A glutamate sits midway along a helix of the target, a PqqD family protein from Chitinophagia, its carboxylate held by the backbone of a nanobody loop. None of these binders has been made or tested, so every structure and binding effect is a prediction.

Target: MIKYTPAFVDKLEDVLSESGYVVRYERGNFQSGWCLLEQRSVVVLNKFLNTEGRVNTLVDLIPQLNIEFDKLTLGSQKLYEFLSLNALKGAEEKDTTGKE

Starting nanobody: EVQLLESGGGLVQPGGSLRLSCAASGFTFSKDPMSWVRQAPGKGPEWVSGILGTDGSTYYADSVQGRFTISRDNSKNTLYLQMNSLRAEDTAVYYCARHPINSDGGPGLRNPYASRGQGTLVTVSS

The predicted pose of the binder on its target:
Amino acid sequence: MIKYTPAFVDKLEDVLSESGYVVRYERGNFQSGWCLLEQRSVVVLNKFLNTEGRVNTLVDLIPQLNIEFDKLTLGSQKLYEFLSLNALKGAEEKDTTGKE
Amino acid sequence: EVQLLESGGGLVQPGGSLRLSCAASGFTFSKDPMSWVRQAPGKGPEWVSGILGTDGSTYYADSVQGRFTISRDNSKNTLYLQMNSLRAEDTAVYYCARHPINSDGGPGLRNPYASRGQGTLVTVSS
């Protein structure tokens, strides 16, 4: 389902905008290519990221955010659900916190 | 009170088949995506398969693609994993996991193992 195309970047950005986030691309020397400003619900991405970098950054970021699922369009709901599954796959590394 | 109860594990020879079940209660089962995760002895957890709540689309880890099939029966609040062509490497405790996406205003990403059952052991051995 992950596609490295500008159209897919648009779909990922739609999940954010439909949930009330403003997506902004800025120049600068950011780590990971994004910066979250929690006081203002703004997602800031490094302007120099190519399409693949934007997809990977957004795929990693969106599951970490508060997303208002019921406000999303049907297509964005499906994408967000997929991103939640994808985040679980990426969380395979975690043995140190045997939460009891 | 969320409960997930896995069953159907056992001892099977290579090439064999098993069907795992996960009985769910304490939440609206039909709305949430669900996953199967496994943990082999001495290894960390490995995501195996997932199914979306919205449209039932299914996804699989490369290691099981074409051999395993995830499904759900919303009328029985039950998640399934059909495992065919089993290999020794499939030996693990299998857990079902809930993705609680339908929470208003909650954190986006949760501890992926916070909502899972006790697991069911699958042993694939000659």

Numbering runs sequentially along each chain, not by an antibody scheme. The glutamate is target Glu81, and the loop is CDR2, whose Asp55 also pairs with target Lys78. Framework Trp47 rests on target Leu88 and Lys89, while CDR3 covers a surface stretching from there to target Pro63. Each round mutates the template, the best design so far.

## Round 1: Tyr59 and Asp104

Applying p.Tyr59Phe and p.Asp104Tyr yields a looser predicted binder. Phe59 keeps the packing on target Phe82 and Leu85, and Tyr104 reaches target Asn66. CDR3 contacts shift, however: Gly105 replaces Gly108 in bonding to target Leu65, and Leu109 loses its backbone bond to target Pro63. Binder Arg110 pairs with target Asp60 but nears the like-charged Lys94. The rearrangement may cost more than it gains.

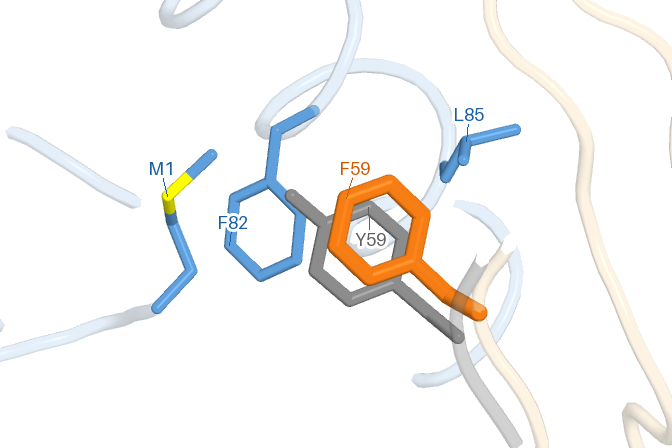
The p.Tyr59Phe site, old side chain gray and new orange, with target Phe82 and Leu85 in blue. Here and below, any dashes link polar atoms that lie close in one sampled model; the text goes by what most predictions agree on, which may be fewer bonds.

## Round 2: Tyr59 and Ile101

The prediction flags p.Tyr59Phe with p.Ile101Pro as an affinity loss. Proline retains target Phe69 and Tyr80 but, unlike isoleucine, misses Glu81 and Ser84. Phe59 and Leu52 both leave target Leu85, and His99 loses its hydrogen bond to target Ser84, suggesting poorer seating along the helix.

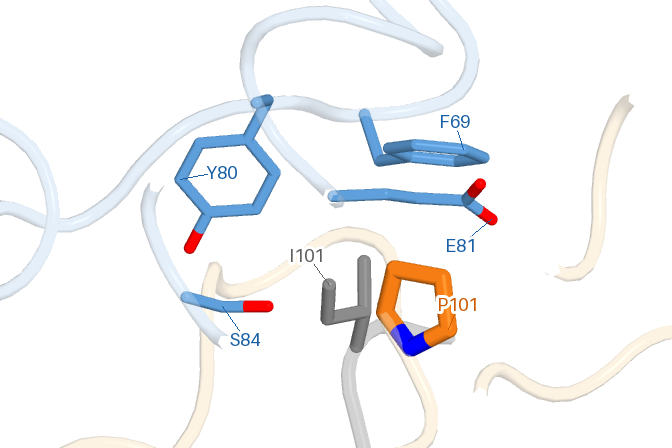
The p.Ile101Pro site with target Phe69, Tyr80, Glu81 and Ser84.

## Round 3: Pro33 and Gly53

With p.Pro33Gln and p.Gly53Lys, the nanobody is expected to bind far less tightly. No reliable pose emerges. In the template, Pro33 lies against target Glu81 and Gly53 bonds to it through the backbone, so long side chains may crowd the glutamate despite lysine's complementary charge.

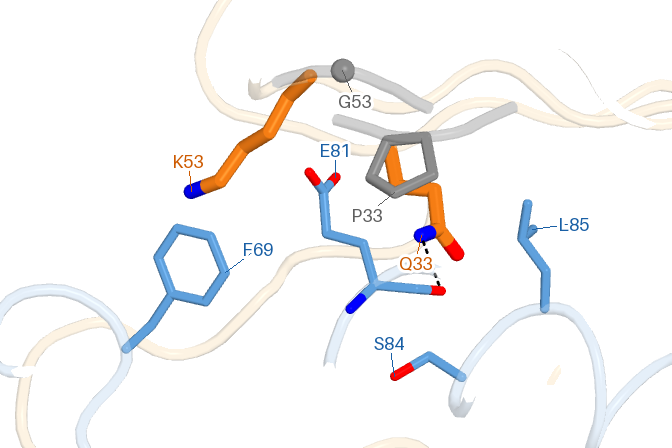
Mutations p.Pro33Gln and p.Gly53Lys with target Phe69, Glu81, Ser84 and Leu85.

## Round 4: Ser35 and Gly50

Introducing p.Ser35His and p.Gly50Arg yields a much looser binder in the model. The original small residues only graze the target, both at Leu85 and serine also at Leu88. The variant cannot be placed with confidence, but bulky polar groups probably fit badly against those leucines.

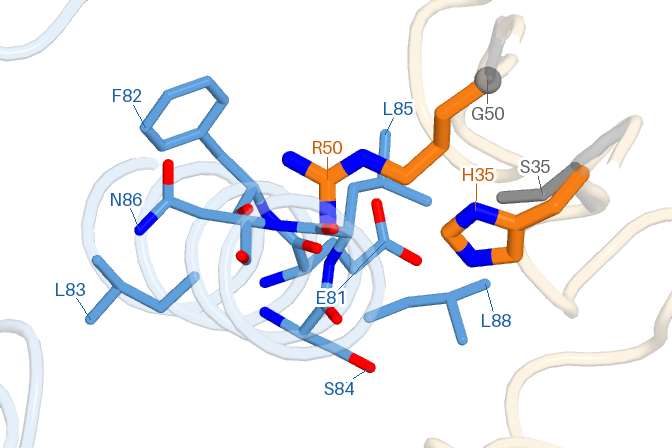
Mutations p.Ser35His and p.Gly50Arg laid onto the template's pose, with target Leu85 and Leu88.

## Round 5: Ile101 and Gly108

For p.Ile101Leu with p.Gly108Tyr, the forecast is lower affinity. Leucine keeps isoleucine's contacts except target Ser84. Tyr108 finds no lasting partner, and the loop's backbone bonds to target Leu65 and Pro63 disappear, perhaps because they need a conformation that glycine adopts more easily.

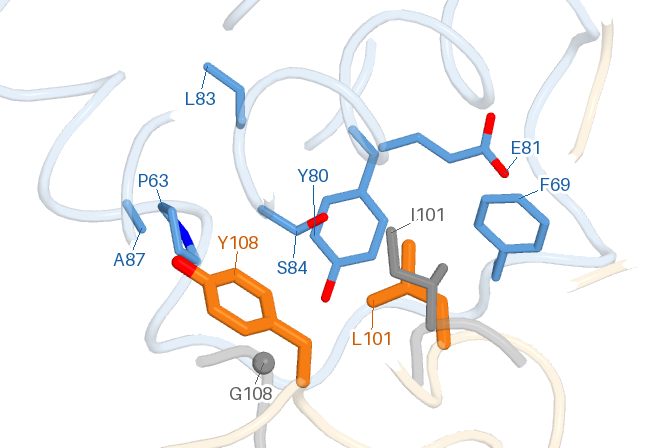
Mutations p.Ile101Leu and p.Gly108Tyr with target Pro63, Phe69, Tyr80 and Ser84.

## Round 6: Tyr59 and Leu109

With p.Tyr59Glu and p.Leu109Ile, binding is expected to be less tight. Ile109 adds packing on target Tyr80 and Ser84, but the backbone bonds to target Pro63 and Leu65 go. Glu59 still meets target Phe82 and Leu85, a nonpolar patch that presumably suits a ring better than a carboxylate.

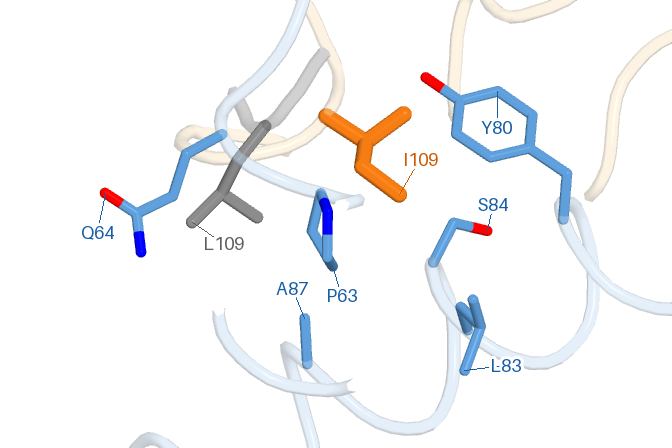
The p.Leu109Ile site with target Pro63, Tyr80 and Ser84.

## Round 7: Thr54 and Pro100

Together, p.Thr54Ile and p.Pro100Asn yield a tighter predicted binder, which becomes the template. Ile54 gives up threonine's side-chain hydrogen bond to target Glu81, keeps the backbone one, and extends its packing from target Leu74 and Lys78 to Gln77 and Glu81. That coverage plausibly outweighs CDR3's lost backbone bonds to target Pro63 and Leu65. Position 100 makes no persistent contact before or after, though an indirect contribution is possible.

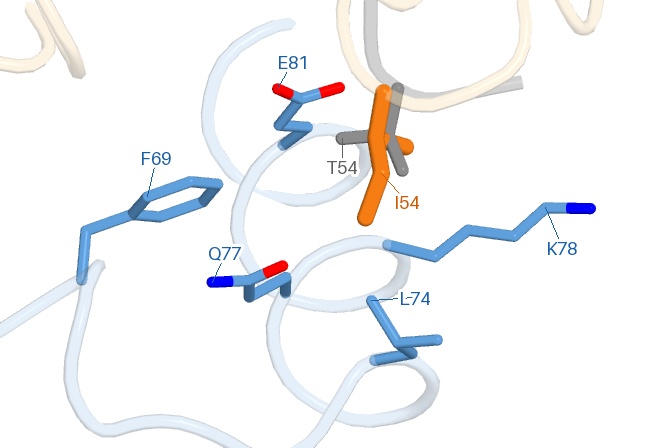
The p.Thr54Ile site with target Leu74, Gln77, Lys78 and Glu81.

## Round 8: Ile54 and Ile101

The pair p.Ile54Thr and p.Ile101Val is flagged for a predicted drop in affinity. Threonine regains its hydrogen bond to target Glu81 but sheds isoleucine's packing, and the shorter Val101 no longer reaches that glutamate. Ser57 also loses a hydrogen bond to target Lys78. The restored bond seems poor compensation.

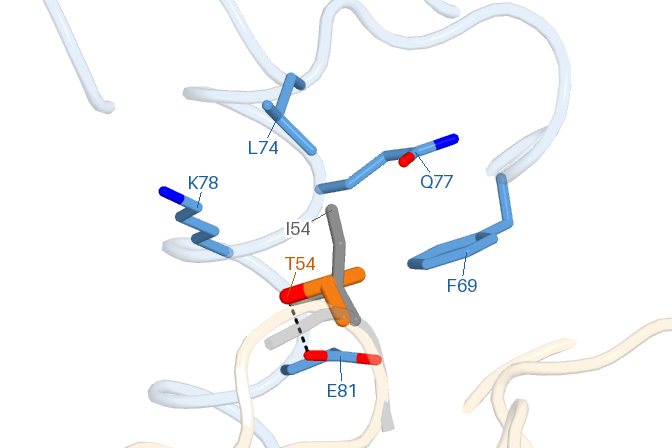
The p.Ile54Thr site with target Leu74, Gln77, Lys78 and Glu81.

## Round 9: Ser35 and Asn102

With p.Ser35Leu and p.Asn102Met, the binder is expected to hold far less tightly. Its placement is uncertain. Ser35 had skimmed target Leu85 and Leu88, and Asn102 had rested on target Phe69. As in round 4, position 35 may lack room, though neither round isolates it.

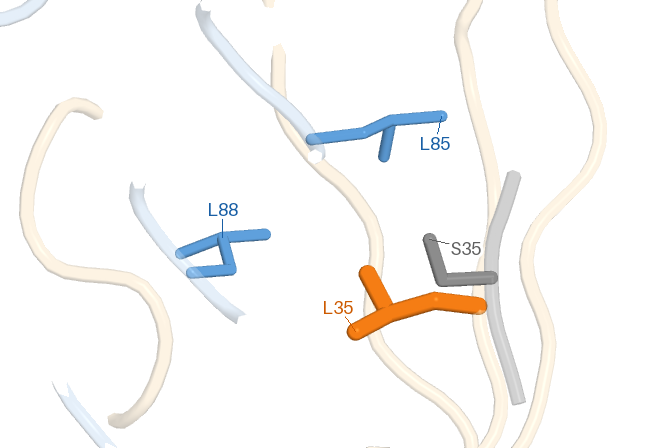
The p.Ser35Leu site with target Leu85 and Leu88.

## Round 10: Ile54 and His99

Combining p.Ile54Leu and p.His99Trp yields a far looser modelled binder, without a trustworthy pose. Template His99 hydrogen-bonds to the side chain and backbone of target Ser84 while fitting against Leu85 and Leu88. A bulky indole is unlikely to reproduce that, and leucine may also disturb the fit around target Glu81.

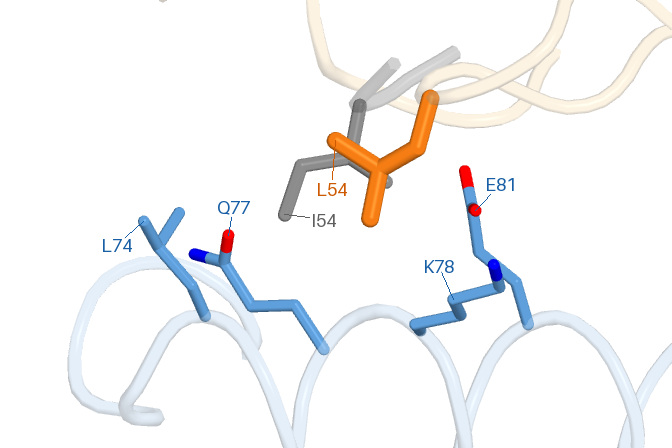
The p.Ile54Leu site with target Leu74, Gln77, Lys78 and Glu81.

## Round 11: Lys31, Ser57 and Gly108

The prediction for p.Lys31Arg, p.Ser57Asn and p.Gly108Gln is a large affinity loss. Where lysine only brushed target Glu81, Arg31 forms a salt bridge with target Asp70. But Asn57 drops serine's hydrogen bond to target Lys78, Leu52 leaves that lysine, and His99 stops packing against target Ser84. Position 108 stays unengaged. These modest changes do not fully explain so steep a fall.

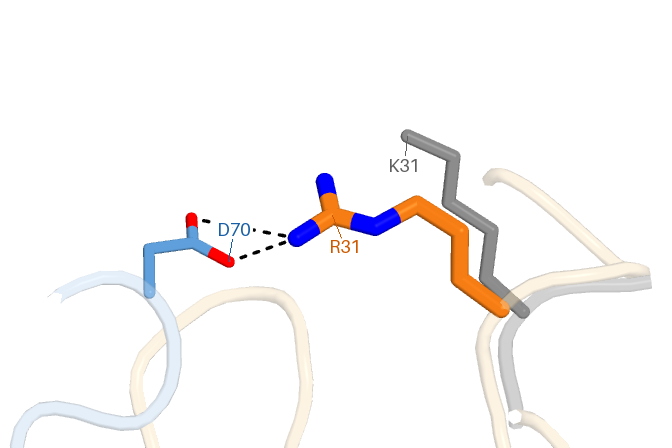
The p.Lys31Arg site with target Asp70.

## Round 12: Gly53 and Asp104

With p.Gly53Ala and p.Asp104Pro, the nanobody is expected to bind more tightly, and both mutations are carried forward. The contacts say little: Ala53 preserves the backbone bond to target Glu81, and Pro104 just brushes target Asn66, where aspartate had no stable partner. Both substitutions restrict the backbone, so they may steady the loops.

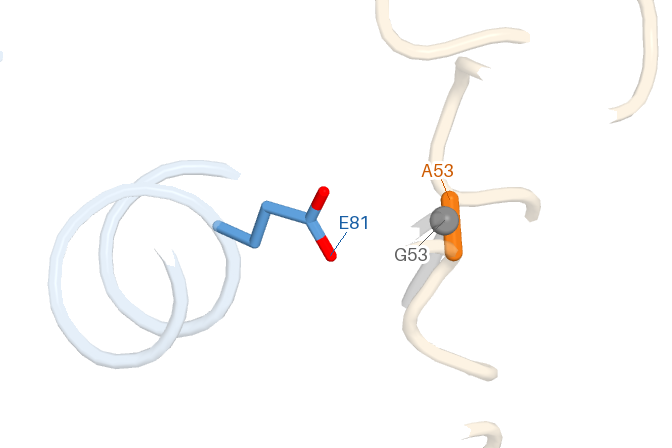
The p.Gly53Ala site with target Glu81.

## Round 13: Ala53, Asp55 and Tyr59

Applying p.Ala53His, p.Asp55Tyr and p.Tyr59Met yields a much looser predicted binder. With no dependable pose, the cause is open. Histidine may crowd target Glu81, tyrosine cannot replace the salt bridge to target Lys78, and methionine removes the ring from target Phe82 and Leu85.

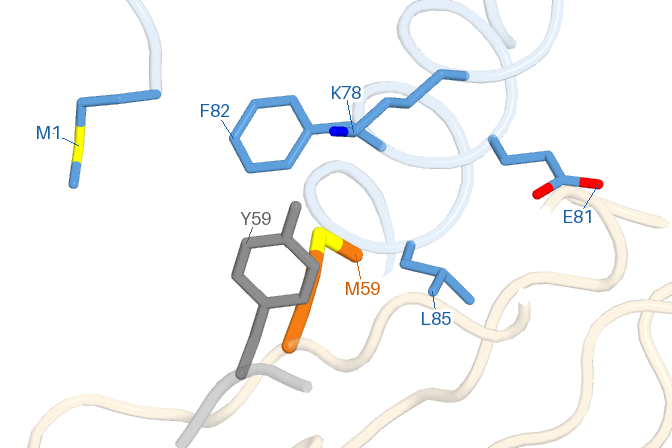
The p.Tyr59Met site with target Phe82 and Leu85.

## Round 14: Ile54, Asn102 and Pro112

The model flags p.Ile54Val, p.Asn102Arg and p.Pro112Arg as an affinity gain, and all three enter the template. Asn102 had only skirted target Phe69 and Asp70, whereas arginine lies against the ring and pairs with the carboxylate. Val54 retains target Lys78 and Glu81 but not Gln77. Arg112 gives up proline's contact with target Ala91, while Pro107 gains target Ser84. Arg102 is the likeliest contributor, though it is never tested alone.

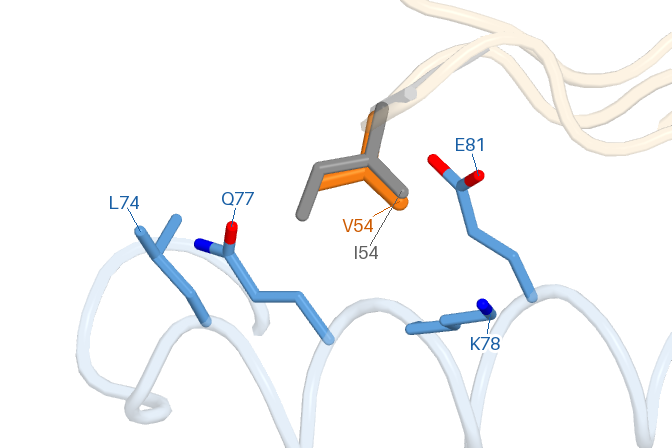
The p.Ile54Val site with target Gln77, Lys78 and Glu81.

## Round 15: Asp55 and Gly105

With p.Asp55Leu and p.Gly105Pro, binding is expected to be far weaker. Leu55 still touches target Lys78 but cannot pair with its charge, and Ser57 and Leu52 lose that lysine too. Pro105 trades glycine's backbone bond to target Asn66 for packing on Gln64 and Leu65. Added packing apparently cannot replace these polar interactions.

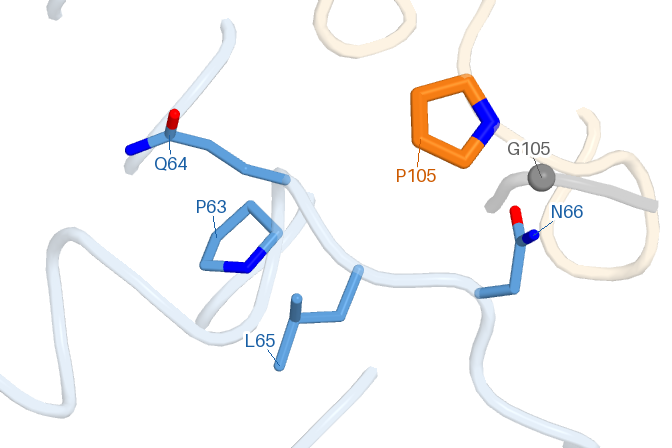
The p.Gly105Pro site, with the old binder laid onto the new pose, beside target Gln64, Leu65 and Asn66.

## Round 16: Ile51 and Leu52

Introducing p.Ile51Leu and p.Leu52Val yields a looser computed binder. Position 51 remains marginal to the interface. Val52 keeps target Lys78 and Glu81 but falls short of Leu85, suggesting that leucine's extra length helps span the helix turns.

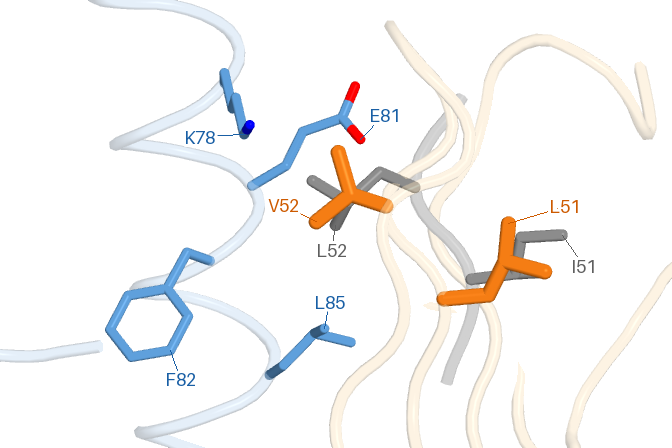
Mutations p.Ile51Leu and p.Leu52Val with target Lys78, Glu81 and Leu85.

## Round 17: Ser35, Ala53 and Ile101

For p.Ser35Ile, p.Ala53Lys and p.Ile101Trp, the forecast is a steep loss of affinity. The model settles on no convincing complex. Crowding is plausible, since each side chain grows: position 35 beside target Leu85 and Leu88, 53 beside Glu81, and 101 against Phe69 and Tyr80.

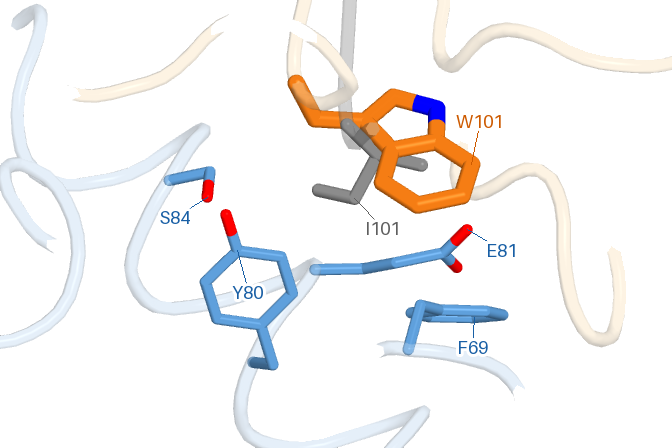
The p.Ile101Trp site with target Phe69, Tyr80 and Glu81.

## Round 18: Asp55, Tyr59 and Gly108

With p.Asp55Tyr, p.Tyr59Gln and p.Gly108Met, the nanobody is expected to bind much less tightly. Tyr55 lies against target Lys78 without the salt bridge, Gln59 loses target Phe82, and Met108 exchanges a backbone bond to target Pro63 for packing there and on Gln64. His99 also loses its bond to target Ser84. Every replacement of Asp55 accompanies a large predicted loss, hinting that its charge matters.

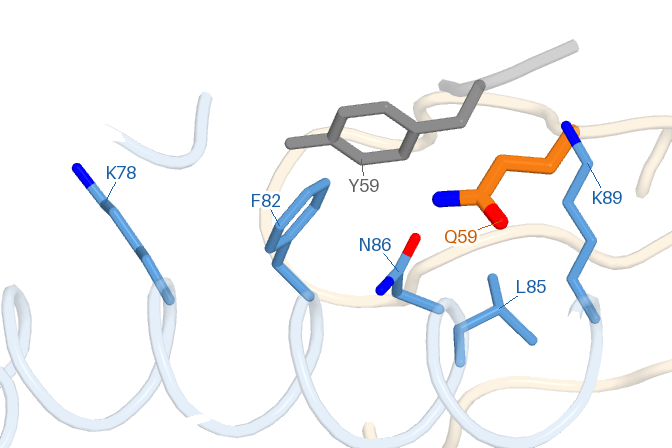
The p.Tyr59Gln site with target Phe82 and Leu85.

## Round 19: Leu52, Ser57 and Ile101

Together, p.Leu52Arg, p.Ser57Gln and p.Ile101Phe yield a far looser predicted binder. Arg52 bonds to the backbone of target Lys78 but abandons Leu85, and Phe101 gains a backbone bond to target Tyr80 while losing Glu81. Target Lys78 loses its salt bridge with Asp55 and its hydrogen bond from position 57, which may be the greater cost.

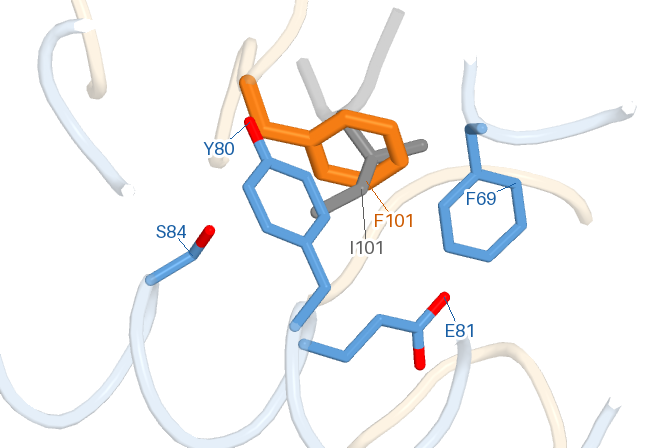
The p.Ile101Phe site with target Phe69, Tyr80 and Glu81.

## What the target wants

The best design is the round 14 template, predicted to bind far better than the start. It carries p.Gly53Ala, p.Thr54Val, p.Pro100Asn, p.Asn102Arg, p.Asp104Pro and p.Pro112Arg.

Final nanobody: EVQLLESGGGLVQPGGSLRLSCAASGFTFSKDPMSWVRQAPGKGPEWVSGILAVDGSTYYADSVQGRFTISRDNSKNTLYLQMNSLRAEDTAVYYCARHNIRSPGGPGLRNRYASRGQGTLVTVSS

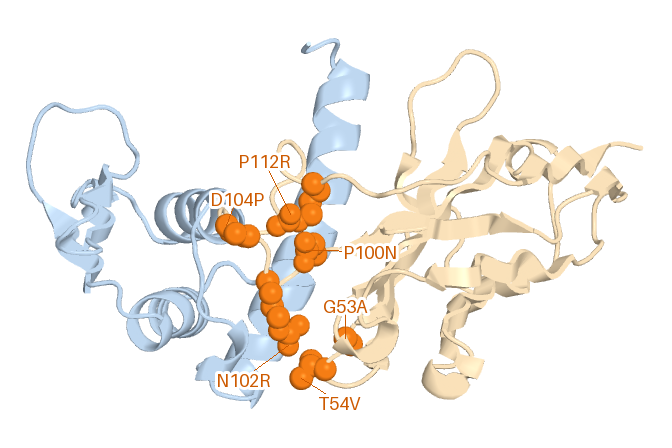
The final complex, target pale blue and binder pale orange, with side chains that differ from the start as orange spheres.

Because mutations always came in groups, preferences at single positions are inferences. The predictions favor a CDR2 that holds target Glu81 through its backbone, with a small residue at 53 and valine or isoleucine at 54. They favor Leu52, Asp55 and Ser57 around target Lys78, supplying packing, an opposite charge and a hydrogen bond. Further along the helix, Tyr59 covers target Phe82 and Leu85, His99 bonds to target Ser84, and the never-mutated Trp47 covers target Leu88.

In CDR3, they favor isoleucine at 101 against target Phe69 and Tyr80, arginine at 102 beside target Asp70, and proline at 104. Glycines at 105, 106 and 108 let the backbone bond to target Asn66, Leu65 and Pro63.

They disfavor bulk at binder positions 35, 50, 53 and 99, aromatic rings at 101, and new contacts bought by stripping target Lys78 of its polar partners.